# A nanobody against a DUF6894 protein, change by change

Our target was a DUF6894 family protein from Methylobacterium sp. NEAU 140, or possibly one domain of it: MPRYLVTTYDGITVSDPGGIELPDLDALAIVLRQTLSAIMHDEGGRPGRNEFWADAHNECGERVMTARVSLSVAVP

The starting binder was this 125-residue nanobody: QVQLQESGGGTVQPGGSLKLSCSAAPENGLNPLYMGWFRQAPGQEREFVAGIILGVGVTYYADSVKGRFTISRDNAMNAVYLQMNSVKAEDTAVYYCAAYYYFTSGFFSGYRAYWGQGTQVTVSS

Computed backbone of the complex, before any changes:
Amino acid sequence: MPRYLVTTYDGITVSDPGGIELPDLDALAIVLRQTLSAIMHDEGGRPGRNEFWADAHNECGERVMTARVSLSVAVP
Amino acid sequence: QVQLQESGGGTVQPGGSLKLSCSAAPENGLNPLYMGWFRQAPGQEREFVAGIILGVGVTYYADSVKGRFTISRDNAMNAVYLQMNSVKAEDTAVYYCAAYYYFTSGFFSGYRAYWGQGTQVTVSS
Repeated sequence: MPRYLVTTYDGITVSDPGGIELPDLDALAIVLRQTLSAIMHDEGGRPGRNEFWADAHNECGERVMTARVSLSVAVP
Repeated sequence: QVQLQESGGGTVQPGGSLKLSCSAAPENGLNPLYMGWFRQAPGQEREFVAGIILGVGVTYYADSVKGRFTISRDNAMNAVYLQMNSVKAEDTAVYYCAAYYYFTSGFFSGYRAYWGQGTQVTVSS
């Protein structure tokens, strides 16, 4: 299976030097989307703008996927 | 907090079979992304055994258990099962269920996993 190296931002930037083997980009998209949804659930309740992201690169160093979520909460 | 409930440990003869179970209670409506099993023998580091990405069904195995152990899932129950076949003395360990709700540091190191309390598996003649 292809290997992907993933970097996430959940308030701090974390890179995974080991990466993850997944069968295709569809599986990668599911993993990144569920990851960002969970991060937003856990971290996104703070006032102001909350922005979280994930980048995935293949073993050749090419960026193959970027996912981003943001939420702004304002009290009038 | 995440609550993991493990069961199925016990004593088994070499060459025998045993099935471990683990369930994760939903936390604030969230389901785990990845669940798996680690084990720790006395005097050894906790090591990865098997894992599964629940949403896609992709499985991973340590080389030492490939062909003997099978991980499976029940997504409705947020549960995973480890079928241990052809067990060996070296499989004796405390087996820990692990869950991750998102990807941050890799699923195979155990870093930042939520952990069960462990279940003892003993392989003896």

Let's get our bearings. The site centred on a helical stretch of the target from A27 to D42, together with V6 and D16 in strands, and M1 and G19 to P23 in loops. The binder's CDR1 lay against the helix, CDR2 spanned the helix and loops, and CDR3 reached from the helix to the strands. Numbering runs sequentially along each chain, without an antibody scheme.

All the structures and binding outcomes here were computed, and none was measured.

## Candidate 1: L33P/Y60V/F103H

Under L33P/Y60V/F103H, interaction with the target was predicted to be disfavoured. Binder L33 had rested on target V31 and Q34, binder Y60 had hydrogen-bonded to the target's E21 backbone, and binder F103 had nestled among target V6, D16, I20 and T35. All three changes reduced nonpolar surface, but the candidate could not be placed reliably, and we can't single one out.

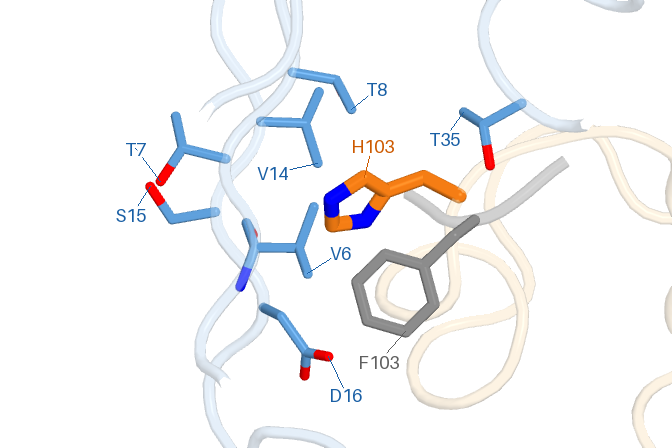
Here is F103H among target V6, T7, T8, V14, S15, D16 and T35, with the old side chain gray, the new one orange and target residues blue. Throughout, dashed lines are the polar contacts of just the one model drawn; only those that persist from model to model count as bonds in the text.

## Candidate 2: L33M/S105V

Where L33M/S105V was made, predicted affinity slipped. Flexible methionine replaced the branched leucine against target V31 and Q34, while valine removed a hydroxyl from a residue that grazed target D16. Either could have hurt, and no dependable pose emerged to tell us more.

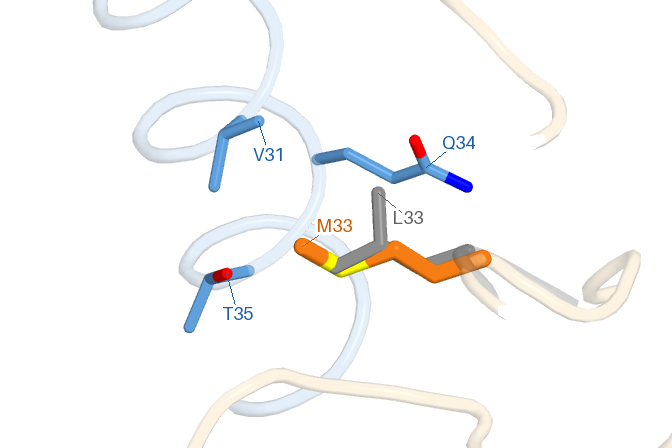
L33M is shown beside target V31, Q34 and T35.

## Candidate 3: Y60I

With Y60I in place, the binder was predicted to underperform the running best by a wide margin. Tyrosine had both leaned on target E21 and hydrogen-bonded to its backbone. The new pose was uncertain, but isoleucine is shorter and has no hydroxyl, so this single change suggests that reach and hydrogen bonding mattered here.

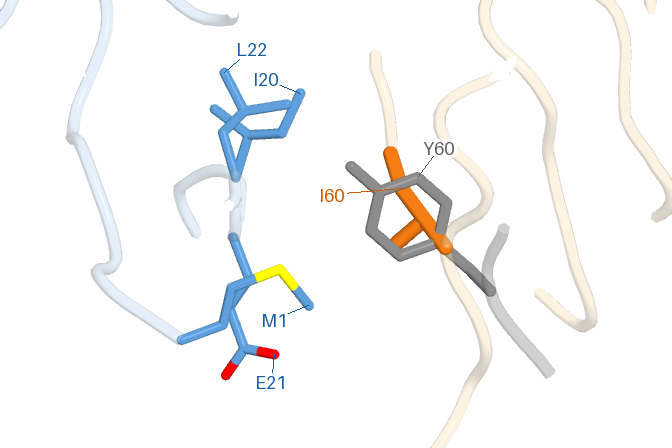
Y60I appears with target M1, I20, E21 and L22.

## Candidate 4: L33R

Under L33R, the modelled interaction was disfavoured, and the binder's placement became unclear. Leucine had offered a compact nonpolar partner to target V31 and Q34. Arginine's long, charged side chain is costly to take out of water, which probably made it a poor match for that patch.

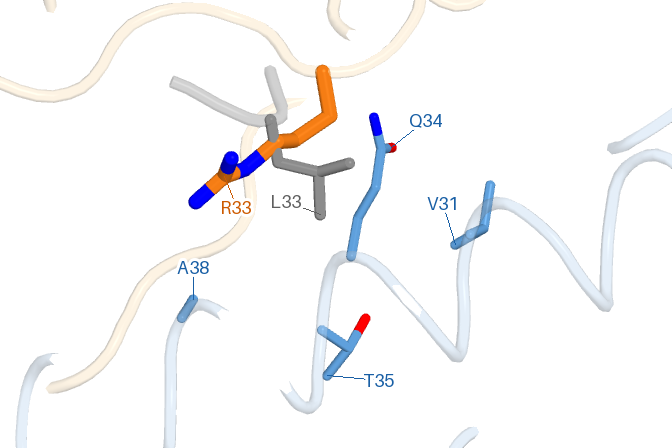
L33R is drawn with target V31, Q34, T35 and A38.

## Candidate 5: N31H/Y60H/Y102E

Where N31H/Y60H/Y102E was made, computed affinity fell sharply, with no trustworthy pose. Binder N31 had bonded through its backbone to target Q34, and binder Y102 had covered target T35, A38 and I39. Glutamate there may have been repelled by the target's nearby D42. But remember that the binder also gave up Y60, whose replacement had already proved costly.

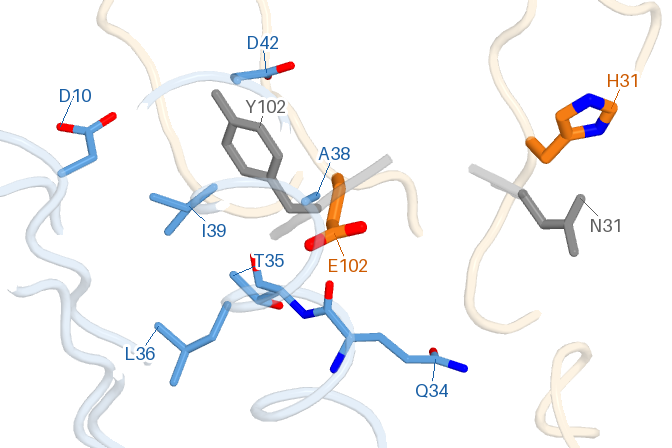
Y102E and N31H are shown with target D10, Q34, T35, A38, I39 and D42.

## Candidate 6: V56W/V58W/R112Y

With V56W/V58W/R112Y in place, the binder underperformed the running best in the prediction. Its V56 had sat against target A27 and I30, and its V58 against target M1 and P23, while its R112 had no lasting contact. Two tryptophans may simply have been too bulky, though we have no reliable structure to confirm that.

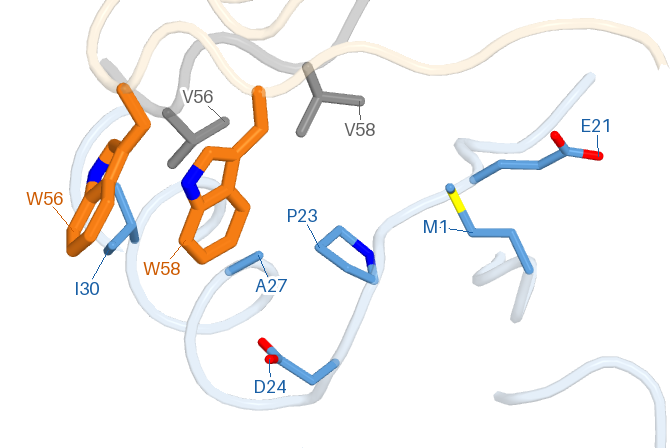
V58W and V56W appear with target M1, E21, P23, D24, A27 and I30.

## Candidate 7: S105Y

Under S105Y, interaction with the target was predicted to be favoured. This CDR3 serine had only brushed target D16, whereas tyrosine lay against target V14. The larger ring plausibly helped by covering nonpolar surface that serine had left exposed. This candidate replaced the starting design as the running best.

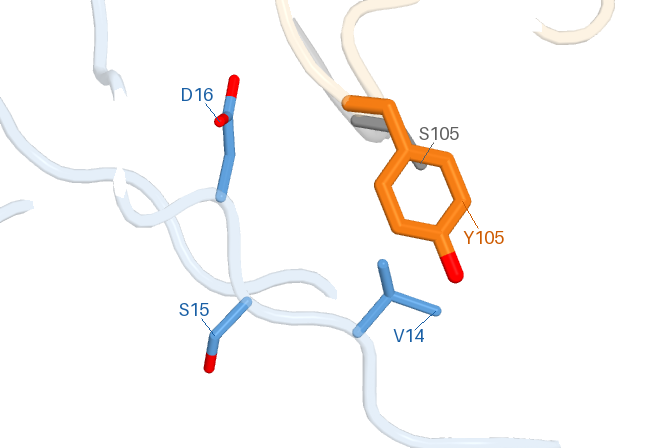
S105Y is shown beside target V14, S15 and D16.

## Candidate 8: F103Y/Y105S/Y111L

Where F103Y/Y105S/Y111L was made, predicted affinity climbed. Binder Y103 kept phenylalanine's contacts with target V6, D16 and I20, along with its backbone hydrogen bond to T35. It added packing against target V31 and T35 and a hydrogen bond to D16. That makes chemical sense: the ring suits a largely nonpolar pocket, and the hydroxyl can serve the acid beside it.

Meanwhile, binder position 105 returned to serine, trading target V14 for D16, and position 111 made no consistent contact before or after. F103Y is the likeliest contributor, though it was never tested alone. All three changes were carried forward.

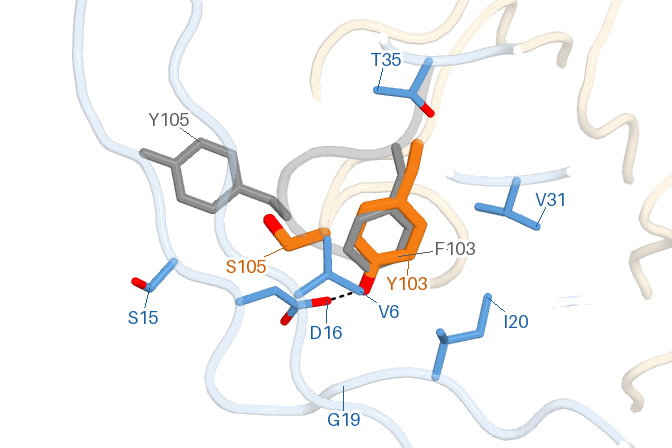
F103Y and Y105S are drawn with target V6, S15, D16, G19, I20, V31 and T35.

## Candidate 9: L30Q/L33H/V56W

With L30Q/L33H/V56W in place, the modelled binder fell far short of the running best and had no clear pose. Think of the original residues as a nonpolar row along the target helix: binder L30 on A38 and H41, L33 on V31 and Q34, and V56 on A27 and I30. Making two more polar and the third much larger probably spoiled that fit.

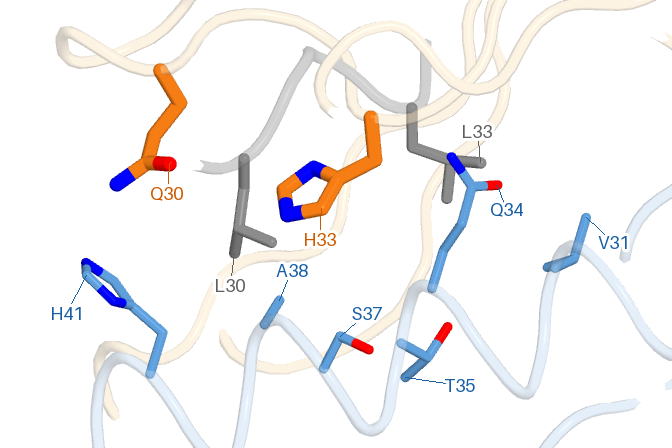
L33H and L30Q appear with target V31, Q34, T35, S37, A38 and H41.

## Candidate 10: Y102K/G106S

Under Y102K/G106S, the computed interaction was favoured. Binder Y102 had rested on target T35 and A38. Lysine kept the T35 contact, gave up A38 and formed a salt bridge with target D42. Its long hydrocarbon stem and positive tip seem well matched to this end of the helix. Binder position 106 had no steady contact in either form, although serine could have influenced the loop's shape. Both changes entered the running best.

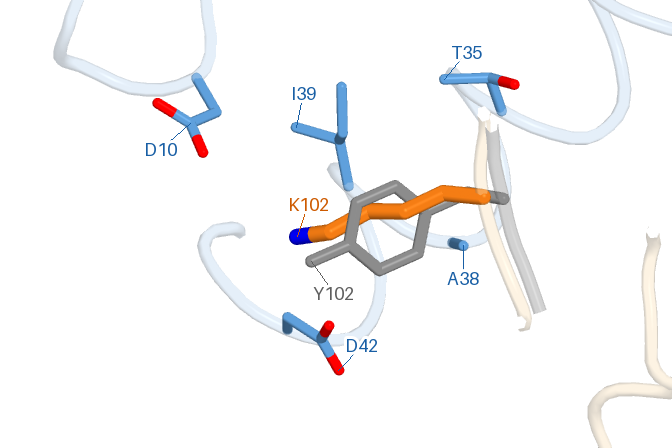
Y102K is shown with target D10, T35, A38, I39 and D42.

## Candidate 11: N28D

Where N28D was made, predicted affinity dropped steeply. Binder N28 had lain against target H41, and aspartate is almost the same shape, so what happened? Perhaps a negative charge was unwelcome near target D42, or the amide helped organise CDR1. Without a reliable new pose, the contacts don't settle it.

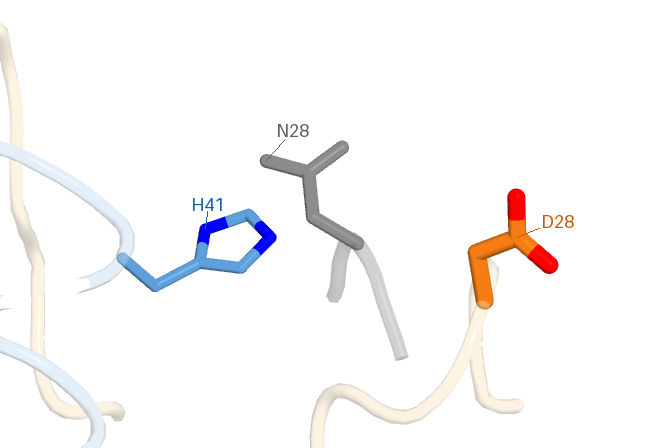
N28D is laid onto the earlier design's pose beside target H41.

## Candidate 12: L33V/T104N/S105Y

With L33V/T104N/S105Y in place, the binder was predicted to trail the running best badly, and its position was unresolved. Valine shortened the side chain facing target V31 and Q34. Binder T104 had skimmed target D16, and binder S105 had rested on it. Notice that S105Y had helped earlier, so either its companions or the since-altered CDR3 may account for the loss.

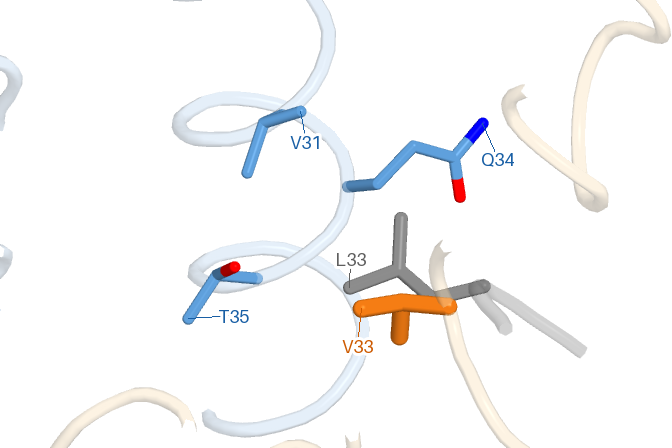
L33V is drawn beside target V31, Q34 and T35.

## Candidate 13: L33T/Y101G/K102N

Under L33T/Y101G/K102N, the modelled interaction was strongly disfavoured, with no convincing pose. Threonine offered less nonpolar surface to target V31 and Q34, and asparagine lacked the charge for a salt bridge to target D42. Binder Y101 had only grazed target Q34 and A38, but glycine may have loosened CDR3.

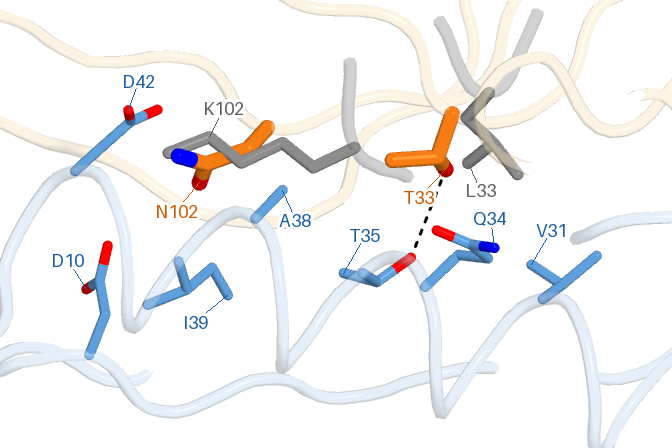
K102N and L33T appear with target D10, V31, Q34, T35, A38, I39 and D42.

## Candidate 14: N28T/K102S

Where N28T/K102S was made, computed affinity slipped. Binder T28 made a backbone hydrogen bond to target H41 in place of asparagine's packing. Binder S102 still touched target T35, but the salt bridge to D42 was gone. That supports a role for lysine's charge, although the two changes can't be separated.

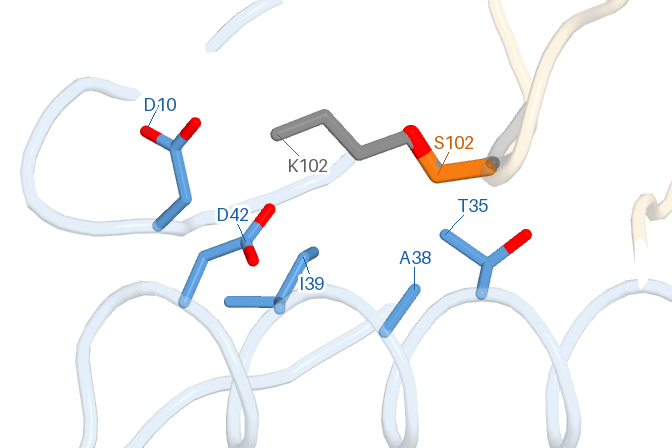
K102S is shown with target D10, T35, A38, I39 and D42.

## Candidate 15: V56Q/S105D

With V56Q/S105D in place, the binder greatly underperformed the running best in the prediction and could not be positioned with confidence. Glutamine was larger and more polar than the valine that had met target A27 and I30. Aspartate put an acid where serine had touched target D16, inviting repulsion. Both are plausible mismatches.

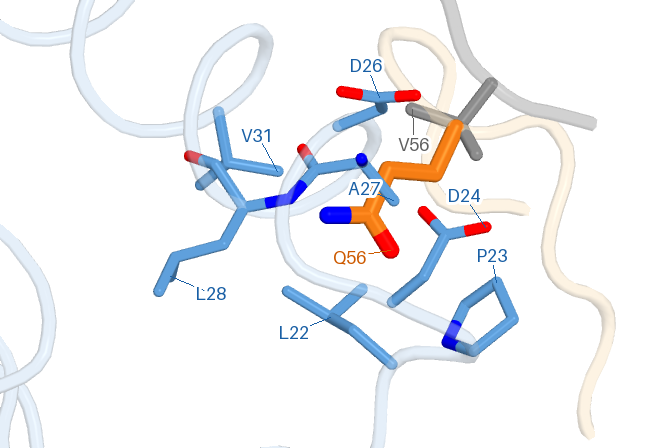
V56Q is overlaid on the earlier design's pose with target L22, P23, D24, D26, A27, L28 and V31.

## Candidate 16: L30I/I53V/F107G

Under L30I/I53V/F107G, interaction was predicted to be heavily disfavoured. Binder I30 kept target H41 but lost A38. Binder I53 had pressed on target V31, whereas valine merely brushed it and L22. Removing the F107 ring cost the contact with target I20 and left only a glancing touch on D16.

The effects spread, too: binder Y60 lost the packing it had by then acquired on target I20, and binder S105 shifted from target D16 to V14. Thinner nonpolar packing overall is the likely explanation.

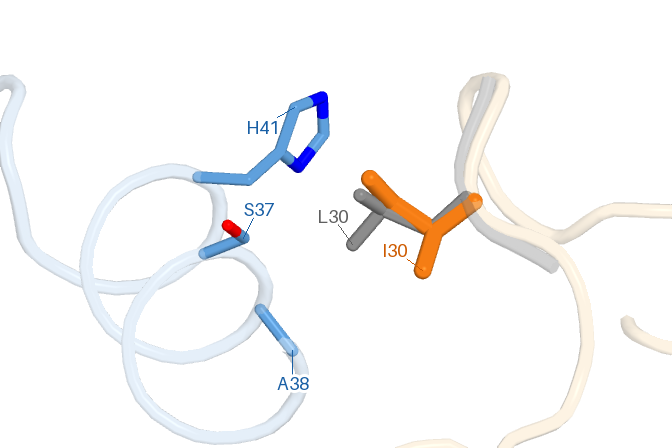
L30I is drawn beside target S37, A38 and H41.

## Candidate 17: P32H/V58H/S105H

Where P32H/V58H/S105H was made, modelled affinity plunged, leaving no dependable pose. Binder P32 had bonded through its backbone to target Q34, and its rigid ring may have braced CDR1. The other histidines replaced small residues that had fitted against target M1 and P23 and against D16, so crowding is also possible.

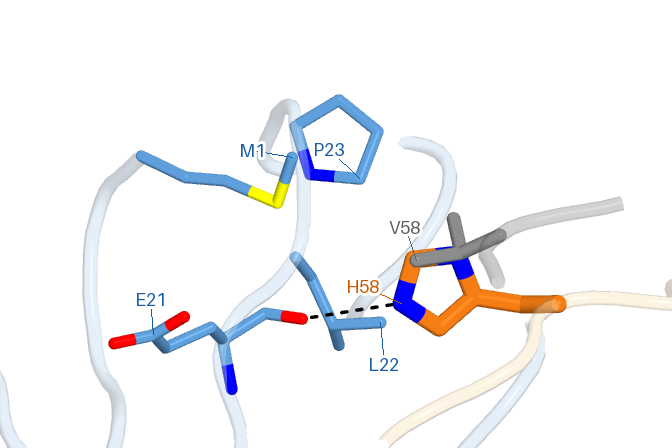
V58H appears with target M1, E21, L22 and P23.

## Candidate 18: V56F

With V56F in place, the binder was predicted to fall far below the running best. Phenylalanine is nonpolar like valine, so this single change points toward size or shape. Its placement was uncertain, but limited room beside target A27 and I30 would also fit the losses in candidates carrying tryptophan or glutamine here.

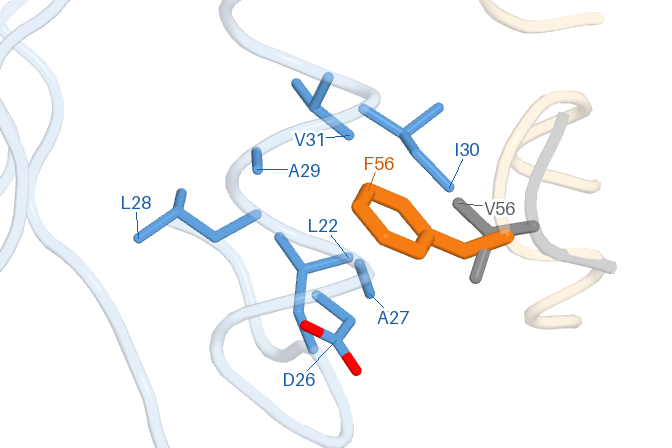
V56F is laid onto the earlier design's pose with target L22 and D26 through V31.

## Candidate 19: L30I/Y60L/Y101T

Under L30I/Y60L/Y101T, the computed interaction was strongly disfavoured. Binder L60 kept neither tyrosine's packing on target I20 nor its hydrogen bond to the E21 backbone. Binder I30 again held target H41 without A38, and the binder's unchanged I53 came away from target V31. Binder position 101 still only skimmed target Q34 and A38. Given the Y60I result, losing that tyrosine probably contributed.

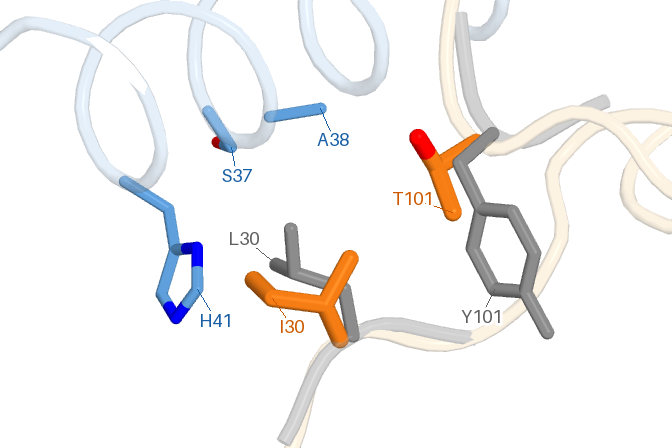
L30I and Y101T are shown with target S37, A38 and H41.

## The overall best and what this target wants

The overall best was candidate 10: QVQLQESGGGTVQPGGSLKLSCSAAPENGLNPLYMGWFRQAPGQEREFVAGIILGVGVTYYADSVKGRFTISRDNAMNAVYLQMNSVKAEDTAVYYCAAYYKYTSSFFSGLRAYWGQGTQVTVSS

It differed from the start by Y102K/F103Y/G106S/Y111L and was predicted to bind far better, with moderate confidence in the modelled interface.

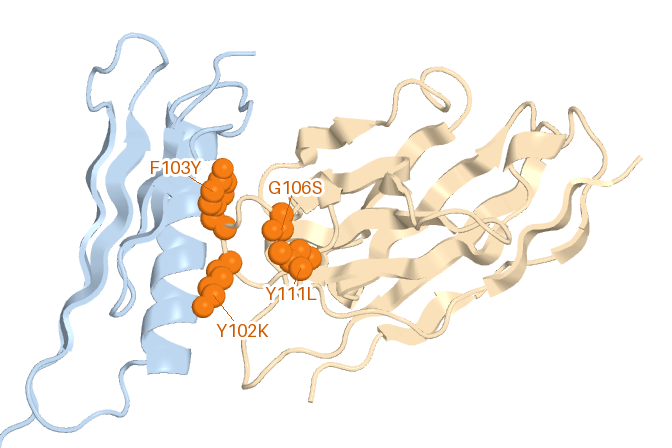
The whole final complex has the target in pale blue, the binder in pale orange and the side chains that differ from the start as orange spheres.

So what should you take away? In the binder's CDR3, the predictions favoured tyrosine at 103, packing among target V6, I20, V31 and T35 while hydrogen-bonding to D16, and lysine at 102, pairing with target D42. Both arrived with other changes, so their credit is inferred. Binder F107 covered target I20, and position 105 accommodated serine or, in the starting background, tyrosine.

In CDR1 and CDR2, the predictions favoured what was already there: leucines at 30 and 33 and isoleucine at 53 against the target helix, compact valines at 56 and 58, and a tyrosine at 60 reaching the target's E21 backbone. The binder's neutral N28 sat beside target H41, while its N31 and P32 supplied backbone hydrogen bonds to target Q34.

By the same predictions, you would avoid bulk at binder position 56, aliphatic replacements at 60, aspartate at 28 and arginine at 33. More tentatively, since these came in combinations, you would avoid other substitutes for L33, trimming the nonpolar contacts, and placing acids near the target's D16 or D42.